# Refining a minibinder against a Corynebacterium DUF222 protein

A tryptophan, followed directly by a glutamate, marks a strand set among acidic loops in the target, a DUF222 domain-containing protein from Corynebacterium. The sequence used here may be just one domain of it.

Target: MVPMWGQSDGREDGSEVEDILARLSVAEREILTREGESFPRAMLEKEVAAGSDDTEKIARMTAIVGTWLNTNTGSVWEVGPLEDTRYSRRFGVGVARQSDGSFTPLVTAVEDIVSADGNRSDLLDRLQSFAEFDRRQYLKRS

Starting 80-residue minibinder: LSRRNERKVYKVARIFRREIARDAERRGRTVVLRVLESIRESAPNALFAPYKVRLDDGSIARYELTYNIDTGEVTIRRVQ

In silico complex, binder last:
């Protein structure tokens, strides 16, 4: 079981997201926020292969994907409820599009990739396809 | 949270996010981070969600939203 980051104190003040984003270097953040930057598949593959523990991998991969999505799909970081329903346990940290409120539960998606056994490339493909589709829809609207 | 109302949580959360974004925009602000503590039944026919949001000027706003399950009516109140 992969641990959840920073439990909300019931009124999270952004510290969970700040902790996650602090794990990106300045150089990584600059790349991820360039207009027109490709989905960061190589950064994600490198992190999966790294020697860090799963908590670190999940935090960094969440930061990588979310930063790219916010820049490229017009989404905003969101911390969802962690308990009380099936949905709350799967929300955690993610991003929601401002245009229609659609939420992507990034921590959950990244946990599945980190813990995958034999289908990791497929899971990365699905995440990339989803993200690139969202970017295309976002660009059409502008 | 009843089983019937569990199925509504995704839809209602999307509605709440849109209402928060609209209210911030009316005040000349953009939401940069949202925190949802829970969506819960405040009455048999109502769902309630408190949100804390960070705005583009760094300030924190708190919203309380209610969705009437029978009518579809949404209310939004900025409490801070």
């Amino acid at each position: 079981m992969v641990p959840m980051w920073g439990q909300s104190d019931g009124r999270e003040d952004g510290s969970e997201v700040e902790d996650i984003l602090a794990r990106l270097s300045v150089a990584e953040r600059e790349i991820l926020t360039r207009e027109g930057e490709s989905f960061p598949r190589a950064m994600l593959e490198k992190e999966v292969a790294a020697g860090s523990d799963d908590t670190e991998k999940i935090a960094r991969m969440t930061a990588i994907v979310g930063t790219w999505l916010n820049t490229n799909t017009g989404s905003v970081w969101e911390v969802g409820p962690l308990e009380d329903t099936r949905y709350s346990r799967r929300f955690g940290v993610g991003v929601a599009r401002q245009s229609d409120g659609s939420f992507t539960p990034l921590v959950t998606a990244v946990e599945d990739i980190v813990s995958a056994d034999g289908n990791r490339s497929d899971l990365l493909d699905r995440l990339q396809s989803f993200a690139e589709f969202d970017r295309r829809q976002y660009l059409k609207r502008s | 949270l009843s089983r019937r109302n569990e199925r509504k949580v995704y839809k209602v959360a999307r509605i709440f996010r849109r209402e928060i974004a609209r209210d911030a925009e009316r005040r000349g602000r953009t939401v940069v981070l949202r925190v949802l503590e829970s969506i819960r039944e405040s009455a048999p026919n109502a769902l309630f969600a408190p949100y804390k949001v960070r705005l583009d000027d760094g300030s924190i706003a708190r919203y309380e939203l209610t969705y009437n399950i029978d009518t579809g009516e949404v209310t939004i109140r900025r409490v801070q």

The binder's first strand pairs with target W77 and V79, while its first helix reaches target E78 and G101. All structures and outcomes here are computed, and none is confirmed by experiment. Each step edits the baseline, meaning the best binder so far.

## Step 1: L1→M and V35→L

Binder L1 has no lasting target contact, while V35, in the first strand, rests on target V79. The pair is predicted to impair binding. The variant cannot be placed reliably, so crowding by the larger leucine is only a guess.

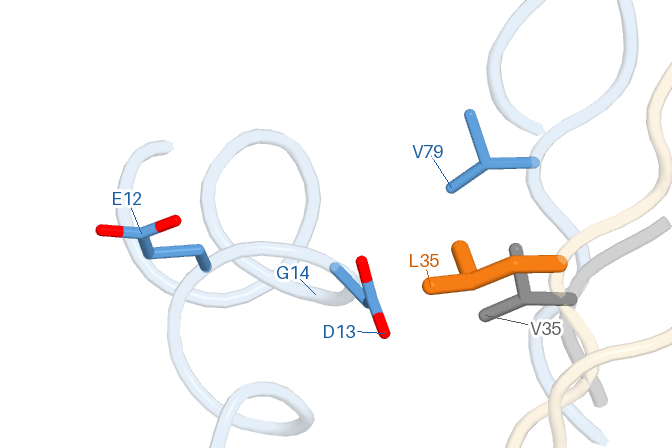
V35→L, with the old side chain gray, the new one orange, and target E12, D13, G14 and V79 blue. Only one of the repeated predictions is pictured each time, with dashes for its possible hydrogen bonds; the text follows the consensus of the predictions, so the two can differ.

## Step 2: R17→Q and R34→Y

Binder R17 in the helix and R34 in the first strand both form salt bridges with target E78. Replacing them is expected to reduce affinity. No dependable complex emerges, but removing both positive charges beside E78 is a plausible cause.

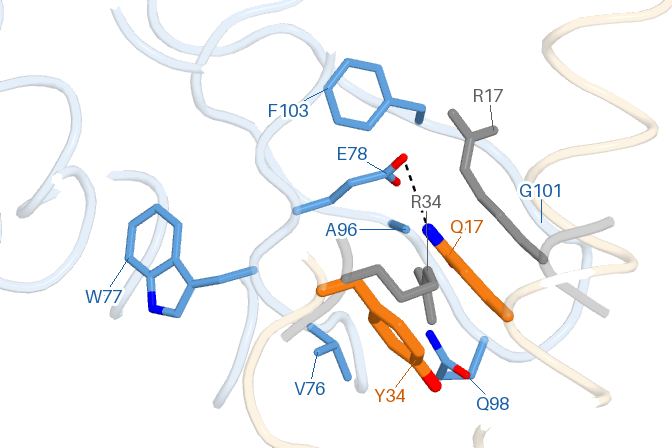
R17→Q and R34→Y with target W77, E78 and G101.

## Step 3: R18→Q and E37→S

The binder's helical R18 has no steady partner, and its loop residue E37 lies against target G10. These edits are predicted to impair binding. The new arrangement is too uncertain to explain why.

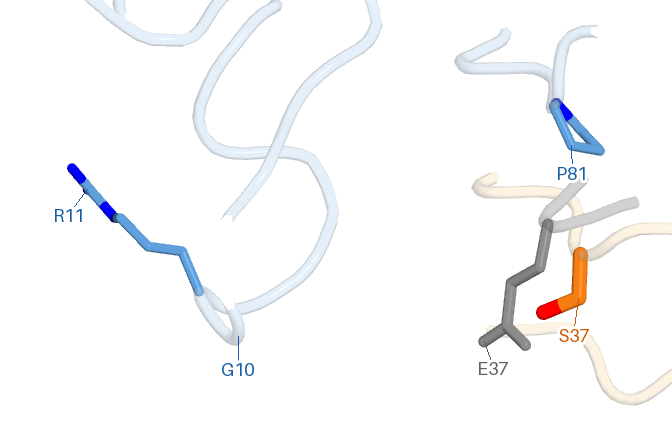
E37→S near target G10, R11 and P81.

## Step 4: R18→N and K52→P

Binder R18 now changes along with K52, a third-strand residue that grazes target R11, E12 and D13. The expected effect is reduced affinity. The new contacts are unresolved, though proline, which lacks a backbone NH, may distort the strand.

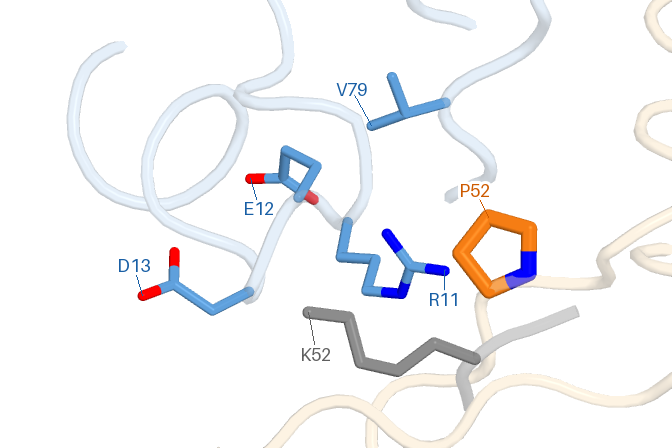
K52→P laid onto the baseline's pose, near target R11, E12 and D13.

## Step 5: R18→A and R62→Y

Neither binder R18 nor R62, in the fourth strand, holds a steady target contact. Predicted binding is about the same, and the baseline stays. The replacements also remain unengaged, which probably explains the tolerance.

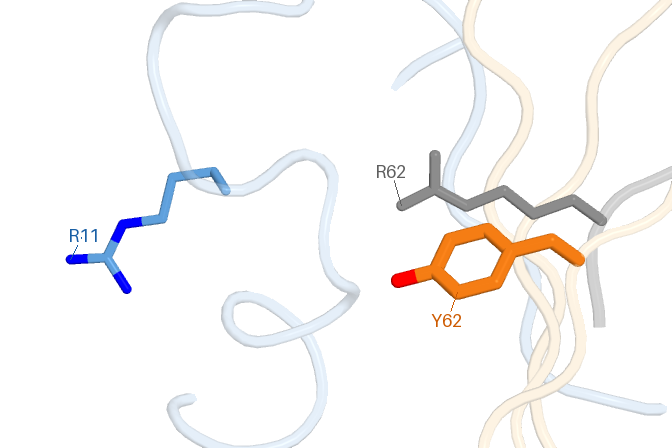
R62→Y with target R11.

## Step 6: R17→Y and R62→Q

Unlike the unengaged R62, binder R17 bridges to target E78, touches A96 and hydrogen-bonds to the G101 backbone. Together the edits are predicted to impair binding. The variant's placement is unclear, but position 62 has already tolerated a change, so suspicion falls on losing R17.

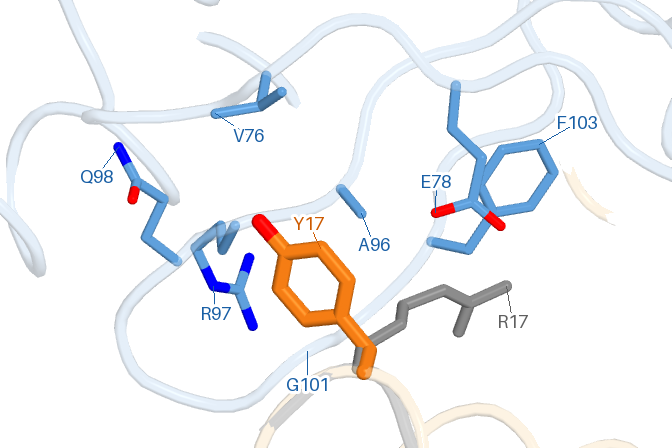
R17→Y overlaid on the baseline's pose, with target E78, A96 and G101.

## Step 7: L33→E and E37→L

Binder L33, in the first strand, nestles against target G14, V17 and W77, while binder E37 meets target G10. This combination is expected to reduce affinity. No trustworthy pose results, although putting a charge into the nonpolar patch by W77 is likely costly.

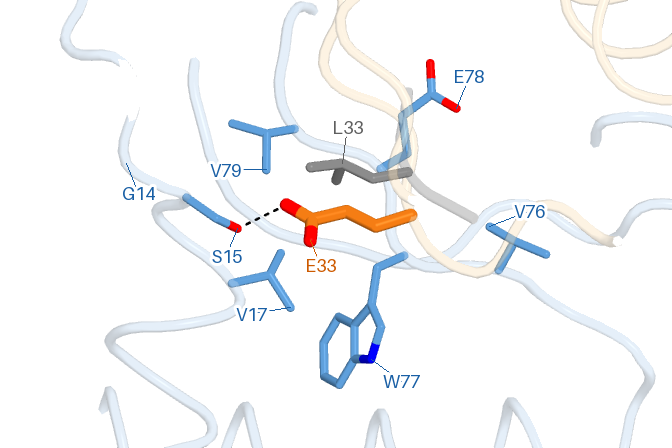
L33→E beside target G14, V17 and W77.

## Step 8: R4→K and K52→N

The binder's helical R4 has no regular partner, and its K52 only skims target residues 11 to 13. The edits are predicted to improve binding, and both enter the baseline.

N52 hydrogen-bonds to the backbone of target E12, while K4 stays free. Elsewhere, binder S38 engages target E83 and binder R14 reaches target S102. A short amide may suit this target loop better than a long lysine, though the edit is not tested alone.

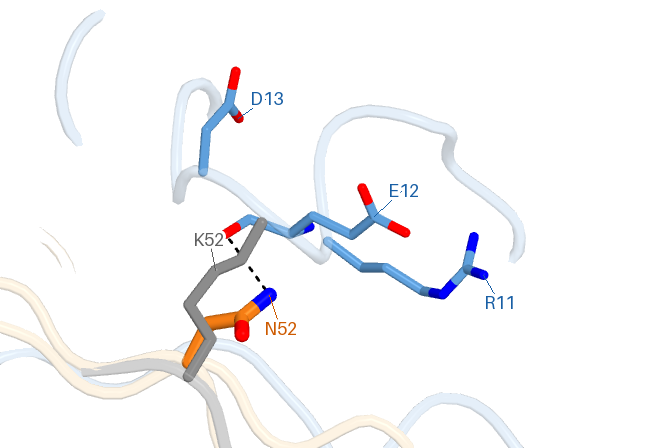
K52→N beside target R11, E12 and D13.

## Step 9: V31→I and E37→M

Binder V31, in a loop, brushes target V76 and Q98. Binder E37 now shares a backbone hydrogen bond with target L82. This pair is expected to enhance affinity greatly and is carried forward.

I31 remains peripheral, while M37 lies against target E12. The binder shifts, linking its R14 to the target's D100 backbone, its Y51 to target E78 and its R62 to target E12, although its R34 loses the E78 salt bridge. Removing a negative charge amid acidic loops may relieve repulsion, but I31 could also contribute.

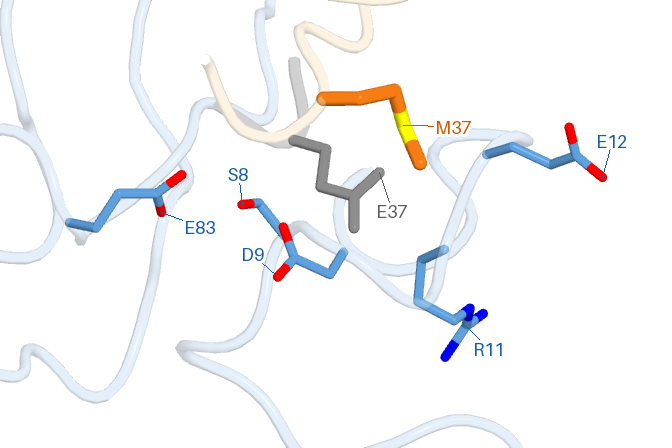
E37→M among target D9, E12 and E83.

## Step 10: V35→L and M37→Q

Binder V35 and M37 both lean on target E12 in this baseline. Changing them is predicted to impair binding severely. L35 meets target V79 instead, Q37 only grazes target E12 and P81, and binder N52 loses its hydrogen bond. Either edit might loosen the fit around E12.

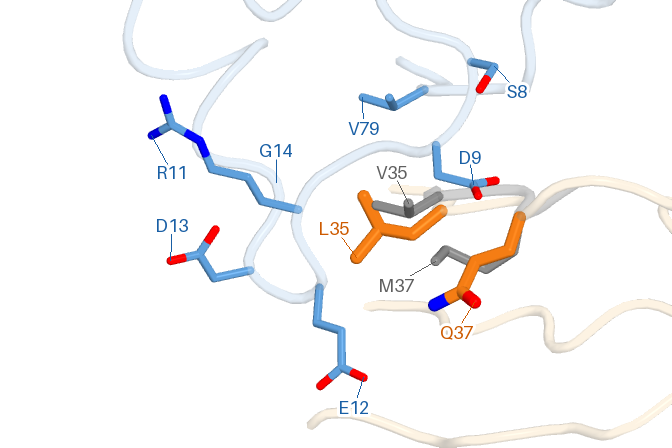
V35→L and M37→Q with target E12 and V79.

## Step 11: I31→L and N52→T

Binder I31 lightly touches target V76 and Q98, and N52 bonds to the target's E12 backbone. Sharply reduced affinity is expected. L31 sits more firmly on V76, but T52 touches E12 without the hydrogen bond, and binder Y51 loses its bond to target E78. Threonine may be too short to replace the amide.

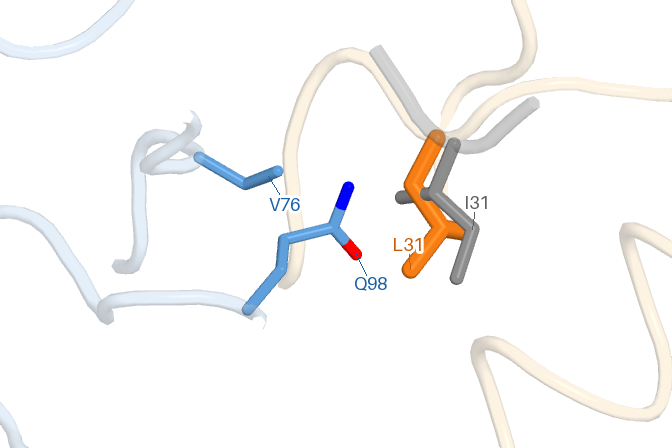
I31→L near target V76 and Q98.

## Step 12: L36→N and S38→D

Binder L36 pairs its backbone with target V79 and rests on P81, while the binder's loop residue S38 skims target D9, P81 and E83. The edits are predicted to impair binding heavily. With no reliable complex, lost nonpolar contact and repulsion between acids are both possible reasons.

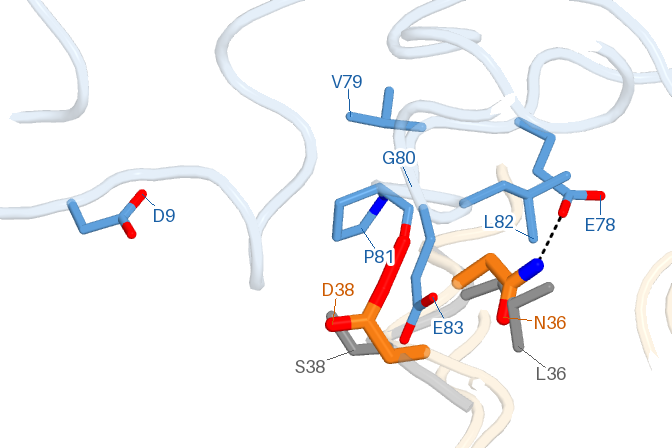
L36→N and S38→D with target D9, V79, P81 and E83.

## Step 13: R17→I and M37→Q

Binder R17 engages target E78, G101 and F103, and binder M37 contacts target E12. The pair is expected to reduce affinity greatly. Both replacements make only faint contact, and the binder shifts, breaking the salt bridge from its R14 to target D100. Isoleucine's lack of charge and reach probably matters, but Q37 may share the blame.

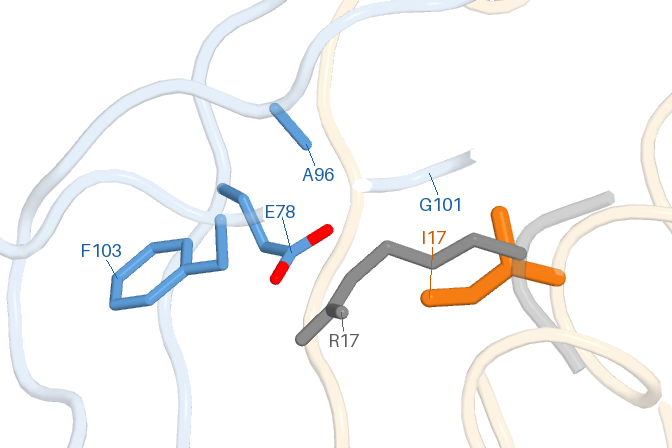
R17→I with target E78, A96, G101 and F103.

## Step 14: I31→Y and I39→N

These binder loop residues sit at the rim, I31 near target V76 and Q98, and I39 near target E83. Strongly impaired binding is predicted. The variant has no clear docking position, and the slight original contacts do not explain the loss.

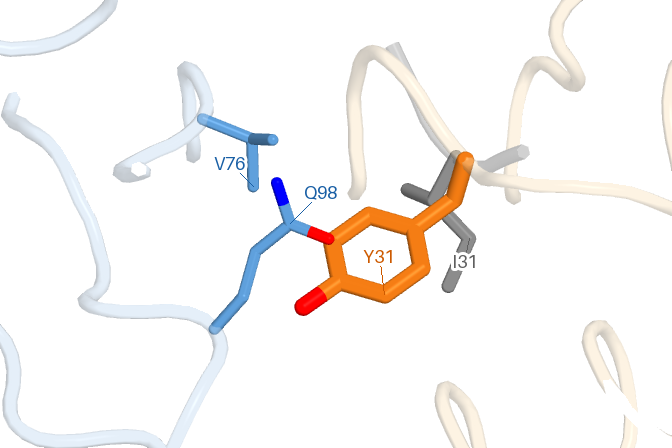
I31→Y beside target V76 and Q98.

## Step 15: Y10→R and V35→D

The binder's helical Y10 has no persistent contact, while its V35 rests on target E12. These edits are expected to reduce affinity by a wide margin. The resulting geometry is uncertain, but aspartate is a poor strand former and might repel E12.

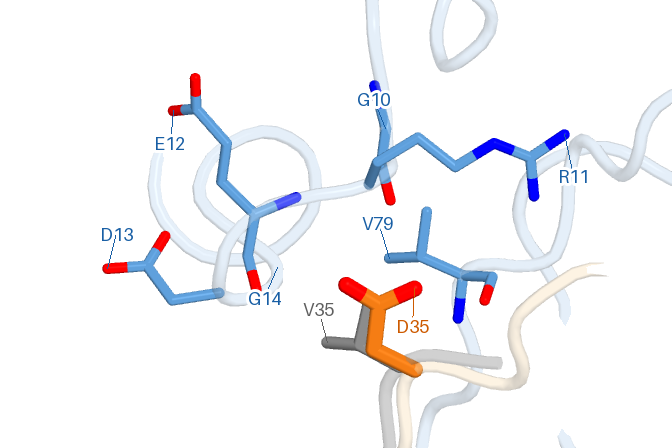
V35→D near target E12, D13 and V79.

## Step 16: E41→D and R78→K

Binder E41 and R78, in the second and fifth strands, make no steady target contact. The pair is predicted to improve binding and joins the baseline.

Neither new residue engages the target. Elsewhere, binder L1 and V9 gain contact with target Y87, and binder Y10 with target R90, while binder Y51 and R62 lose their polar links. Local contacts do not explain the gain, which may be indirect.

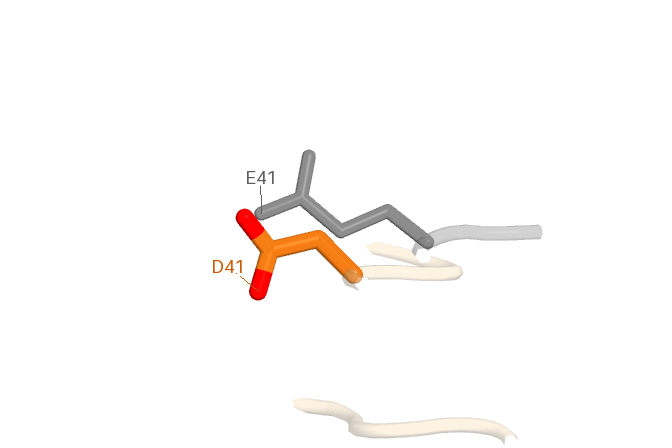
E41→D, with no target residue close enough to draw.

## Step 17: M37→Q and R54→F

Binder M37 now touches target E12, L82 and E83, with backbone hydrogen bonds to the last two. Binder R54, in the third strand, bridges to target E18 and bonds to the D13 backbone. The edits are expected to reduce affinity steeply.

Q37 keeps only the backbone bonds, and F54 lies on target D13 and G14 without arginine's polar links. The binder shifts, and its V9 and Y10 lose contact with target F91. Lost methionine packing and the lost salt bridge are both plausible causes.

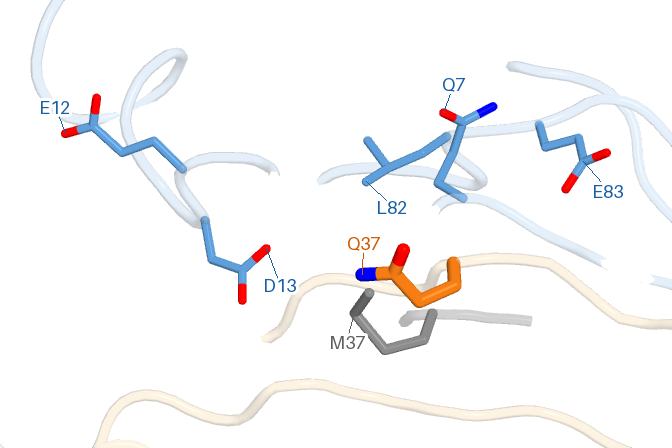
M37→Q with target E12, L82 and E83.

## The resulting design

The best design is the baseline from step 16, carrying R4→K, V31→I, E37→M, E41→D, K52→N and R78→K. Together they are predicted to improve binding greatly over the start, with a confidently modelled interface.

Final sequence: LSRKNERKVYKVARIFRREIARDAERRGRTIVLRVLMSIRDSAPNALFAPYNVRLDDGSIARYELTYNIDTGEVTIRKVQ

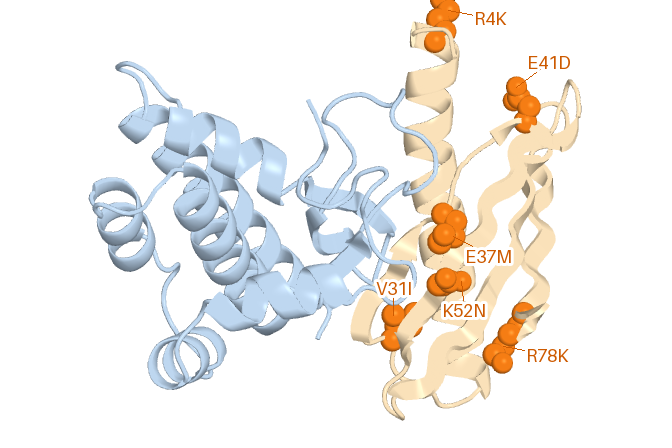
The final complex, with the target pale blue, the binder pale orange and side chains that differ from the start as orange spheres.

## What this target wants from a binder

The predictions favor a binder whose residues 34 to 37 pair through their backbone with target W77, V79, L82 and E83. Nonpolar side chains suit this region: binder L33 by target W77, V35 by L82, L36 by P81 and F91, and M37 among E12, L82 and E83. In the helix, binder V9, Y10 and A13 cover the target's aromatic patch of Y87 and F91.

Around this core, the modelled interface matches arginines to target acids: binder R17 and R34 to E78, R14 to D100, R40 to E83 and R54 to E18. An asparagine at binder position 52 reaches the target's E12 backbone.

Because every edit comes paired with another, advice on single positions remains an inference. The predictions argue against replacing binder R17, R34 or R54, and against acids at binder positions 33, 35, 37 and 38. They also disfavor variants with leucine or tyrosine at 31, leucine at 35, asparagine at 36 or 39, glutamine at 37, and proline or threonine at 52.